User: A tryptophan sits at the edge of this site, on a helix that runs from hydrophobic residues into a cluster of arginines. The target is a 3'-5' exonuclease from Halomonas, and the design is a 77-residue minibinder.

Target: MYRVAPGPANDRYRPGAWMFKVLRRVVDRRRHADSQYGWLFQPYMGDEMVALALADGAARDGPGALVMVAVCVQGDQVQAHDALALSLPADRAEGREDPSGEALEGLLNFVGNRPLVIWSQQPELNRLNHWLRPRFGFDLPNATVDVAHLYQRRQHYWHPQLERRPRLAEAAQRLGIALPESRTLRDEAVATARLYLDLVHREVPRWRGG

Starting binder: QEYLKYLDPRYFSEENLNKAFAYVAENLKSKEQQEEFKESVRKLFREYLKKEYGMTDEELDAYAKEFDRILDQFFNQ

Predicted complex (target, then binder):
């Protein structure tokens, strides 16, 4: 049995963090139901999704800096050229002429209420919420699928003794999904989307003739 | 209480918690009913966190304060 000690260094990894996420979302939904953003909280009933790849910009741009690319997925087609790139340079309060508000509004409109797919990047997504909440009054409300988690579950089924923390490049190689060594963040979003589609479209093993 | 089926510790999940809150947003209008729901959620969260994460009563009390603030915000909007 292990415990995650509470504290500043462990804010991103709290026991029961999903419960706080659900509570914040239900509060945000009621608060914003009649606002211009209410539609973001509506259930999505279509077959589209958005693959999101994020990178920490802190080493170059200071604490809280974040870079991301969003790529649309329509049915089972990854729309690699239907993409949004966004850079959030630093998490400081110098943004009186801050273009981040417009960029974040663009992100909200681009993603809509469609589900998100990510690869092991819930912490970076939480950092995006630190940008969103002060400006809009809510965390990103979209349903989110962590493809690394899906892959790890299948990896356990096929190879129970493999390393428990899969890397995107490793998974791409194993499933024959293209991911170049000199990859961009867009390439990572596309690979994440393709891995998701491959994993959800594979048949569950069953015996057909016996 | 109809929402109790979504607050079963054996089937506690994000999906069922969302269903519980969707139900009570539509159906619980009196403060007495709302307080009853909040108590059910507090009990469920405490039981789950203790069982699944081995949290101490002191840690659970700190969490309970944060959960209560958020639950009150839900009904006070």
């Amino acid at each position: 049995m292990y415990r995650v000690a509470p504290g500043p260094a462990n804010d991103r990894y709290r026991p029961g963090a999903w419960m706080f996420k659900v509570l914040r979302r239900v509060v945000d939904r009621r608060r914003h139901a009649d606002s211009q953003y209410g539609w973001l909280f509506q259930p999505y009933m279509g077959d589209e999704m958005v693959a999101l790849a994020l990178a920490d910009g802190a080493a170059r741009d200071g604490p809280g800096a974040l870079v991301m690319v969003a790529v649309c997925v329509q049915g089972d087609q990854v729309q690699a050229h239907d993409a949004l790139a966004l850079s959030l340079p630093a998490d400081r309060a110098e943004g009186r002429e801050d273009p981040s508000g417009e960029a974040l509004e663009g992100l909200l409109n681009f993603v809509g209420n469609r589900p998100l797919v990510i690869w092991s990047q819930q912490p970076e997504l939480n950092r995006l919420n630190h940008w969103l909440r002060p400006r809009f009054g809510f965390d990103l409300p979209n349903a989110t699928v962590d493809v690394a988690h899906l892959y790890q579950r299948r990896q356990h089924y096929w190879h129970p003794q493999l390393e428990r923390r899969p890397r995107l490049a490793e998974a791409a190689q194993r499933l024959g999904i293209a991911l170049p060594e000199s990859r961009t963040l867009r390439d990572e979003a596309v690979a994440t989307a393709r891995l998701y589609l491959d994993l959800v479209h594979r048949e569950v093993p069953r015996w057909r003739g016996g | 209480q109809e929402y109790l089926k979504y607050l079963d510790p054996r089937y506690f999940s994000e999906e069922n918690l969302n269903k519980a809150f969707a139900y009570v947003a539509e159906n619980l209008k009196s403060k007495e009913q709302q307080e009853e729901f909040k108590e059910s959620v507090r009990k469920l969260f405490r039981e789950y966190l203790k069982k699944e994460y081995g949290m101490t009563d002191e840690e659970l009390d700190a969490y309970a304060k944060e959960f209560d603030r958020i639950l009150d915000q839900f009904f006070n909007q």

What does the swap N18D do?

Advisor: All structures and outcomes here come from computation, not from laboratory measurement. N18, in the binder's second helix, only grazes target V22 and V26. The swap is predicted to strengthen binding. Aspartate rests against target V26 and forms salt bridges with R29 and R30, so adding charge at nearly the same size probably explains the gain. This candidate becomes the working design.

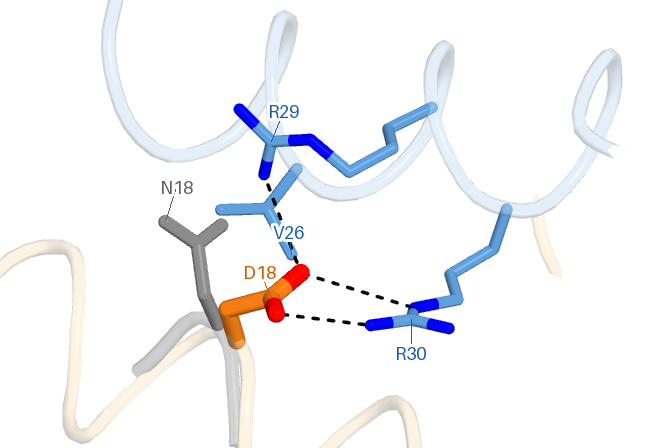
N18D beside target V26, R29 and R30, with the old side chain gray, the new one orange and target residues blue. These views use one predicted model apiece and draw its polar contacts as dashes; a bond that most other predictions lack is treated as absent in the text.

User: What about A25E+F67E?

Advisor: Binder A25, in helix 2, has no lasting contact, while F67, in helix 4, lies against target F20 and L23. The pair is expected to enhance affinity and is carried forward. E25 bridges to target R30, and E67 only skims the phenylalanine's former partners. The new charge pair may outweigh the lost packing, but neither swap is tested alone.

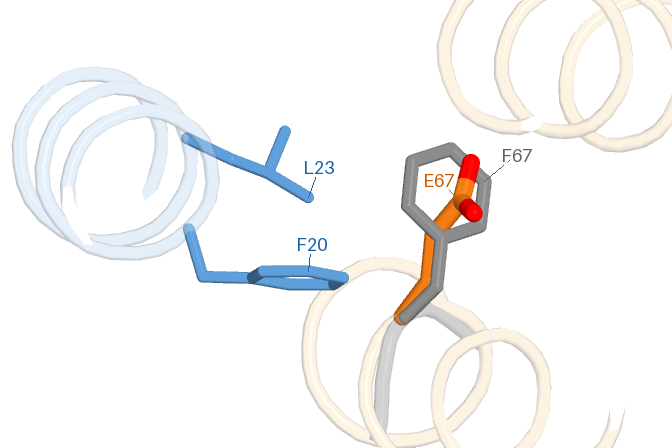
F67E with target F20 and L23.

User: And F21Y+E66W?

Advisor: Binder F21, in helix 2, covers target L23, V26 and V27; E66, in helix 4, pairs with target R14 and touches F20. This candidate is predicted to weaken binding greatly. No reliable bound arrangement emerges, so contacts cannot explain why, and the working design stands.

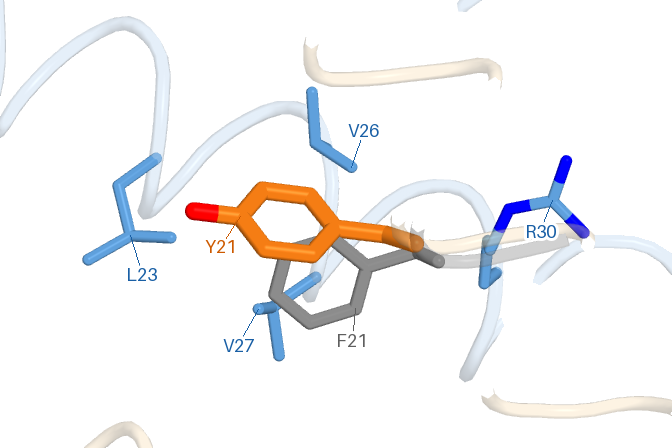
F21Y with target L23, V26, V27 and R30.

User: How does F21Q+F45V fare?

Advisor: Besides F21 on its hydrophobic patch, this changes binder F45, which reaches from helix 3 to target M19, F20 and L23. Together the swaps are expected to reduce affinity sharply, and they are dropped. The binder cannot be placed with confidence, plausibly because two large nonpolar rings are gone.

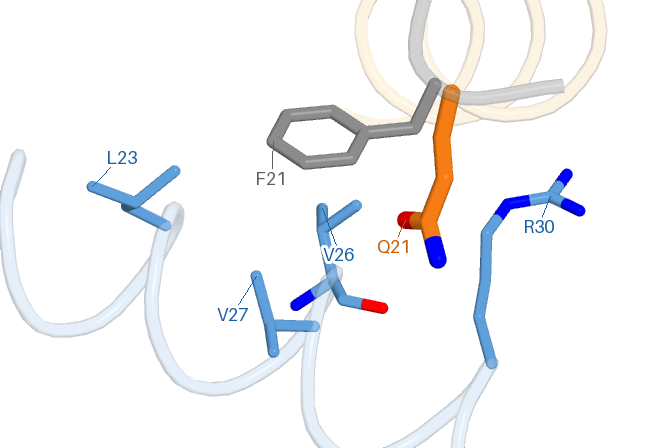
F21Q with target L23, V26, V27 and R30.

User: What about F45V alone?

Advisor: Replacing just that ring against target M19, F20 and L23 is predicted to weaken binding severely. Valine hardly reaches target L23, and the binder shifts, losing contacts with V22 and V26. It seems too short to fill the space, so F45 stays.

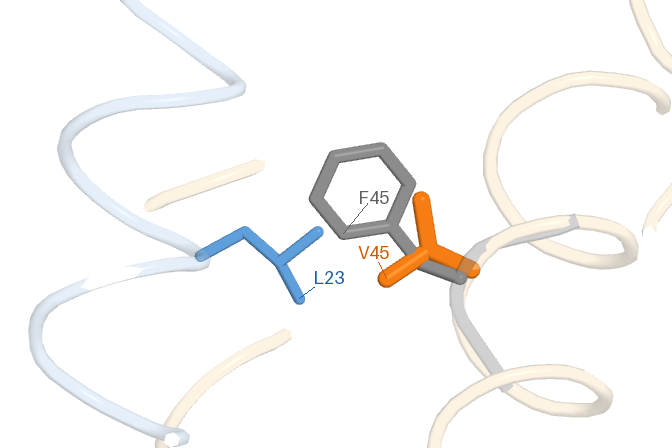
F45V beside target L23.

User: What happens with Y53S?

Advisor: Binder Y53, in helix 3, lies on target loop residues P15 and G16 and hydrogen-bonds to W18. Serine is expected to reduce affinity and is not kept. It retains only a faint touch on target P15, and binder Y63 loses its hydrogen bond to that proline's backbone. Tyrosine probably supplies both the reach and the surface this loop needs.

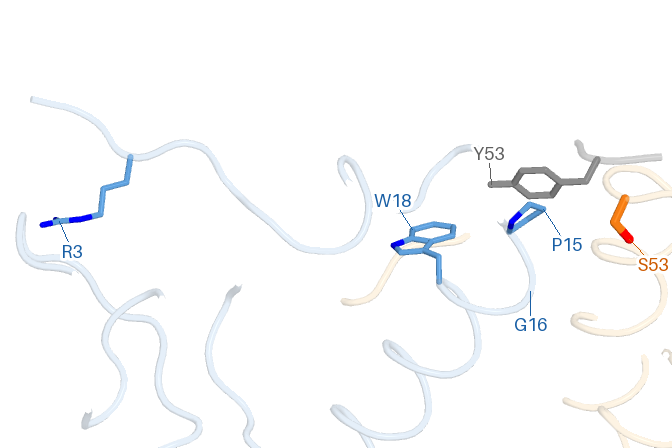
Y53S with target R3, P15, G16 and W18.

User: And E25L+E66D?

Advisor: Binder E25 pairs with target R30, and E66 meets target R14 and F20. Predicted binding is essentially unchanged, so the working design remains. In a shifted pose, L25 nestles against target V26, V27 and R30, while the shorter D66 scarcely reaches target R14. New packing may offset the lost salt bridges.

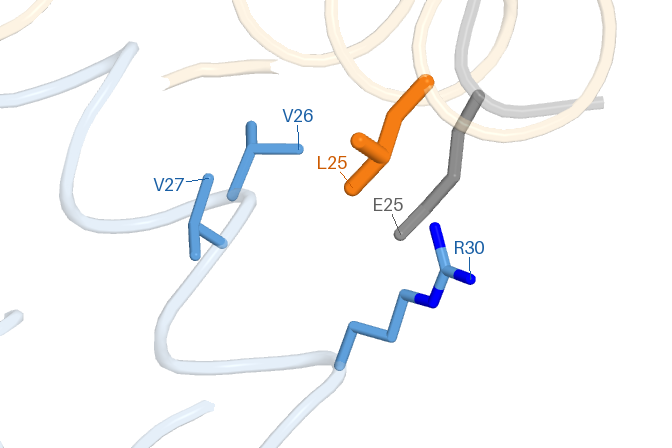
E25L with target V26, V27 and R30.

User: What does Y48E+Q73E do?

Advisor: Binder Y48, in helix 3, leans on target W18 and M19; Q73, in helix 4, hydrogen-bonds to target R24. The combination is predicted to weaken binding greatly and is set aside. The binder moves, with E48 against target R14 and P15, and E73 touching target V27 and bridging to R31. Losing aromatic cover over a hydrophobic patch is a plausible cause, though the swaps are not separated.

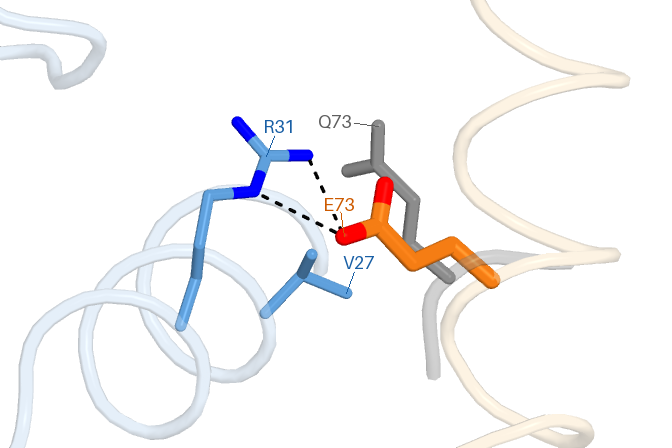
Q73E with target V27 and R31.

User: How about D18Y+F21Y?

Advisor: Binder D18 touches target V26 and pairs with R29 and R30, while F21 sits on target L23, V26 and V27. These tyrosines are expected to reduce affinity substantially, and neither is kept. In an altered pose, Y18 contacts target V22, R25, V26, R29 and P43 and hydrogen-bonds to the F41 backbone; Y21 meets target V22, L23 and V26. That broad contact apparently cannot replace the charge pairs and original fit.

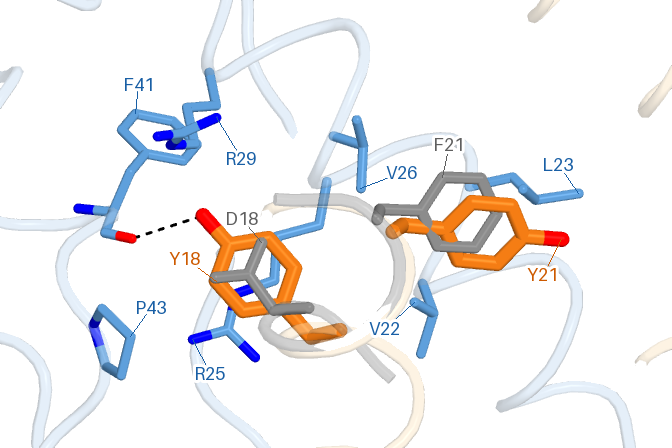
D18Y+F21Y with target V22, L23, R25, V26, R29, F41 and P43.

User: And D18S+E25M?

Advisor: Both binder acids pair with target R30, and D18 also with target R29. Exchanging them is predicted to weaken binding by a wide margin, so both stay. There is no dependable pose to inspect, but leaving those arginines with fewer acidic partners is a reasonable explanation.

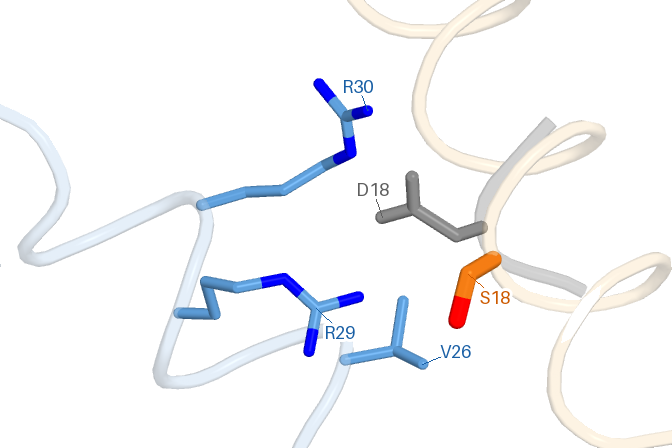
D18S with target V26, R29 and R30.

User: What about F12L?

Advisor: F12, in a binder loop, touches target W18, M19 and V22. Affinity is expected to stay about level, and the working design is unchanged. Leucine gives up target V22 but still covers W18 and M19, suggesting that a smaller hydrophobic side chain suffices.

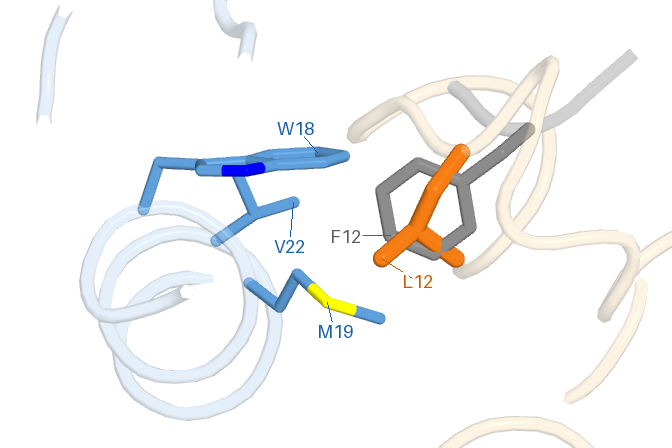
F12L with target W18, M19 and V22.

User: How does F21I+Y48K compare?

Advisor: Binder F21 covers target L23, V26 and V27, and Y48 covers target W18 and M19. This candidate is expected to reduce affinity steeply and is discarded. I21 touches target V26 and R30 but misses L23 and V27, whereas K48 keeps the tyrosine's partners. Poorer filling could be responsible, as could positive charge near an arginine-rich site.

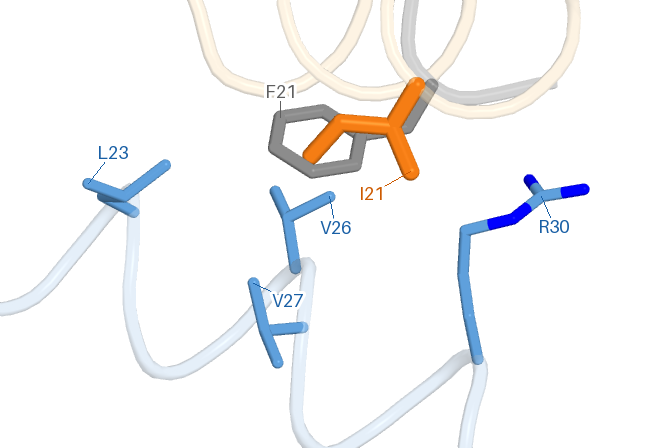
F21I with target L23, V26, V27 and R30.

User: And F12L+Q73D?

Advisor: Binder F12 rests on target W18, M19 and V22, and Q73 hydrogen-bonds to target R24. The pair is predicted to strengthen binding, and both swaps enter the working design. L12 again holds target W18 and M19. D73 forms salt bridges with target R24 and R133 and meets R31 through packing and a backbone hydrogen bond. Since F12L alone makes little difference, the aspartate probably provides the gain.

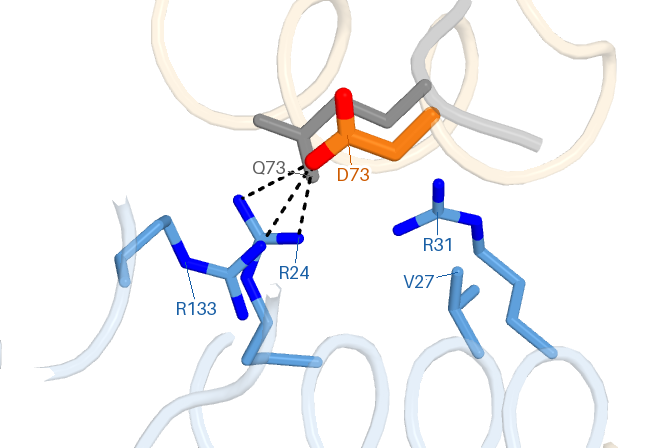
Q73D with target R24, V27, R31 and R133.

User: What does Y63H+D73E do?

Advisor: Binder Y63, in helix 4, lies against target R14 and F20 and hydrogen-bonds to the P15 backbone; D73 engages target R24, R31 and R133. The swaps are predicted to weaken binding heavily and are left out. H63 keeps only target F20. E73 preserves the salt bridges but comes near the negative charge of target D28. Lost loop contacts, repulsion or both may be at work.

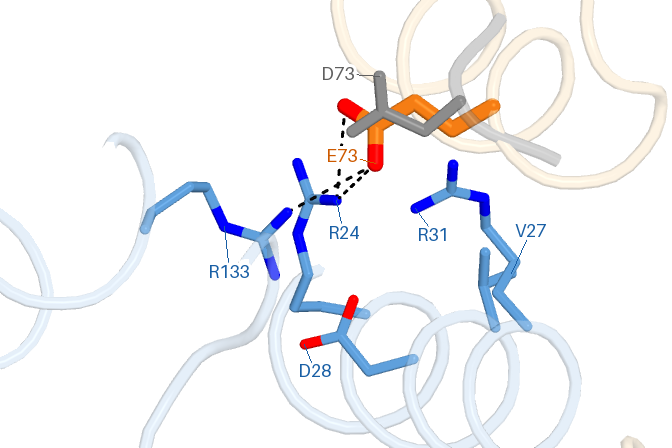
D73E with target R24, V27, D28, R31 and R133.

User: How about A22M+D73T?

Advisor: Binder A22, in helix 2, just brushes target R30, while D73 bridges to target R24 and R133. This candidate is expected to reduce affinity and is not adopted. The binder repositions, with M22 against target R29 and T73 only glancing off target V27 and R31. Losing the salt bridges likely matters, though methionine may contribute.

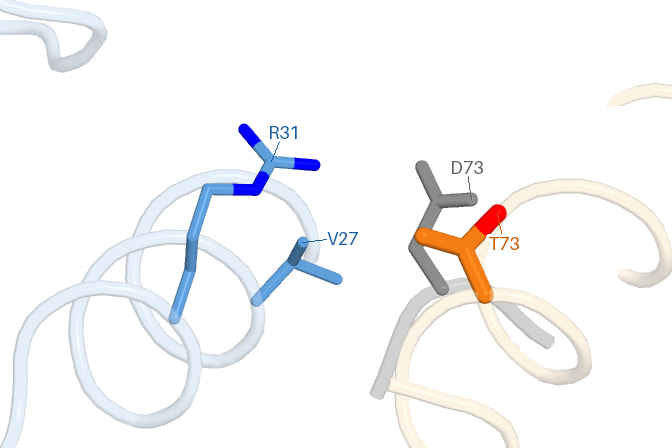
D73T with target V27 and R31.

User: Which design ranks highest overall, and what does this target want?

Advisor: The best carries F12L+N18D+A25E+F67E+Q73D. Relative to the start, this set is predicted to strengthen binding greatly, with a confidently modelled interface.

Best design: QEYLKYLDPRYLSEENLDKAFAYVEENLKSKEQQEEFKESVRKLFREYLKKEYGMTDEELDAYAKEEDRILDDFFNQ

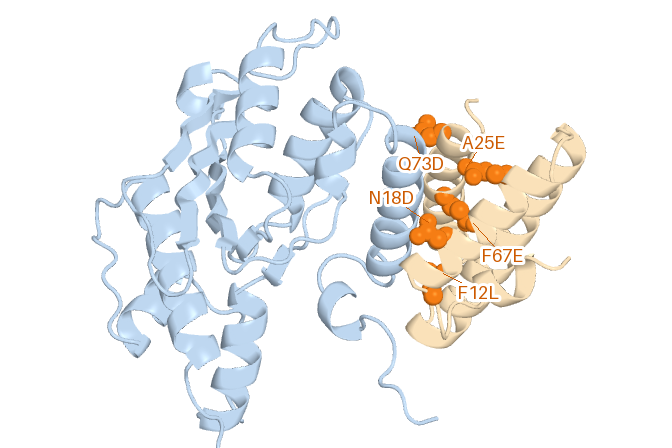
The whole complex, with the target pale blue, the binder pale orange and side chains that differ from the start as orange spheres.

The predictions favor a hydrophobic center bordered by acids. In the center, phenylalanines at binder positions 21 and 45 cover target M19, F20, L23, V26 and V27. Tyrosines at binder 48, 53 and 63 hold the end spanning target R14 to F20. The evidence is most direct for binder F45 and Y53, each changed alone.

At the charged end, they favor aspartate at binder 18, facing target R29 and R30, and at binder 73, facing target R24 and R133. There is more latitude at binder 12, which accepts phenylalanine or leucine, and perhaps at 25, where leucine is tolerated alongside E66D.

They disfavor shrinking binder F45 or Y53. On the less direct evidence of paired swaps, they also argue against replacing binder F21 or Y63, placing a charge at 48, or removing the acids at 18 and 73.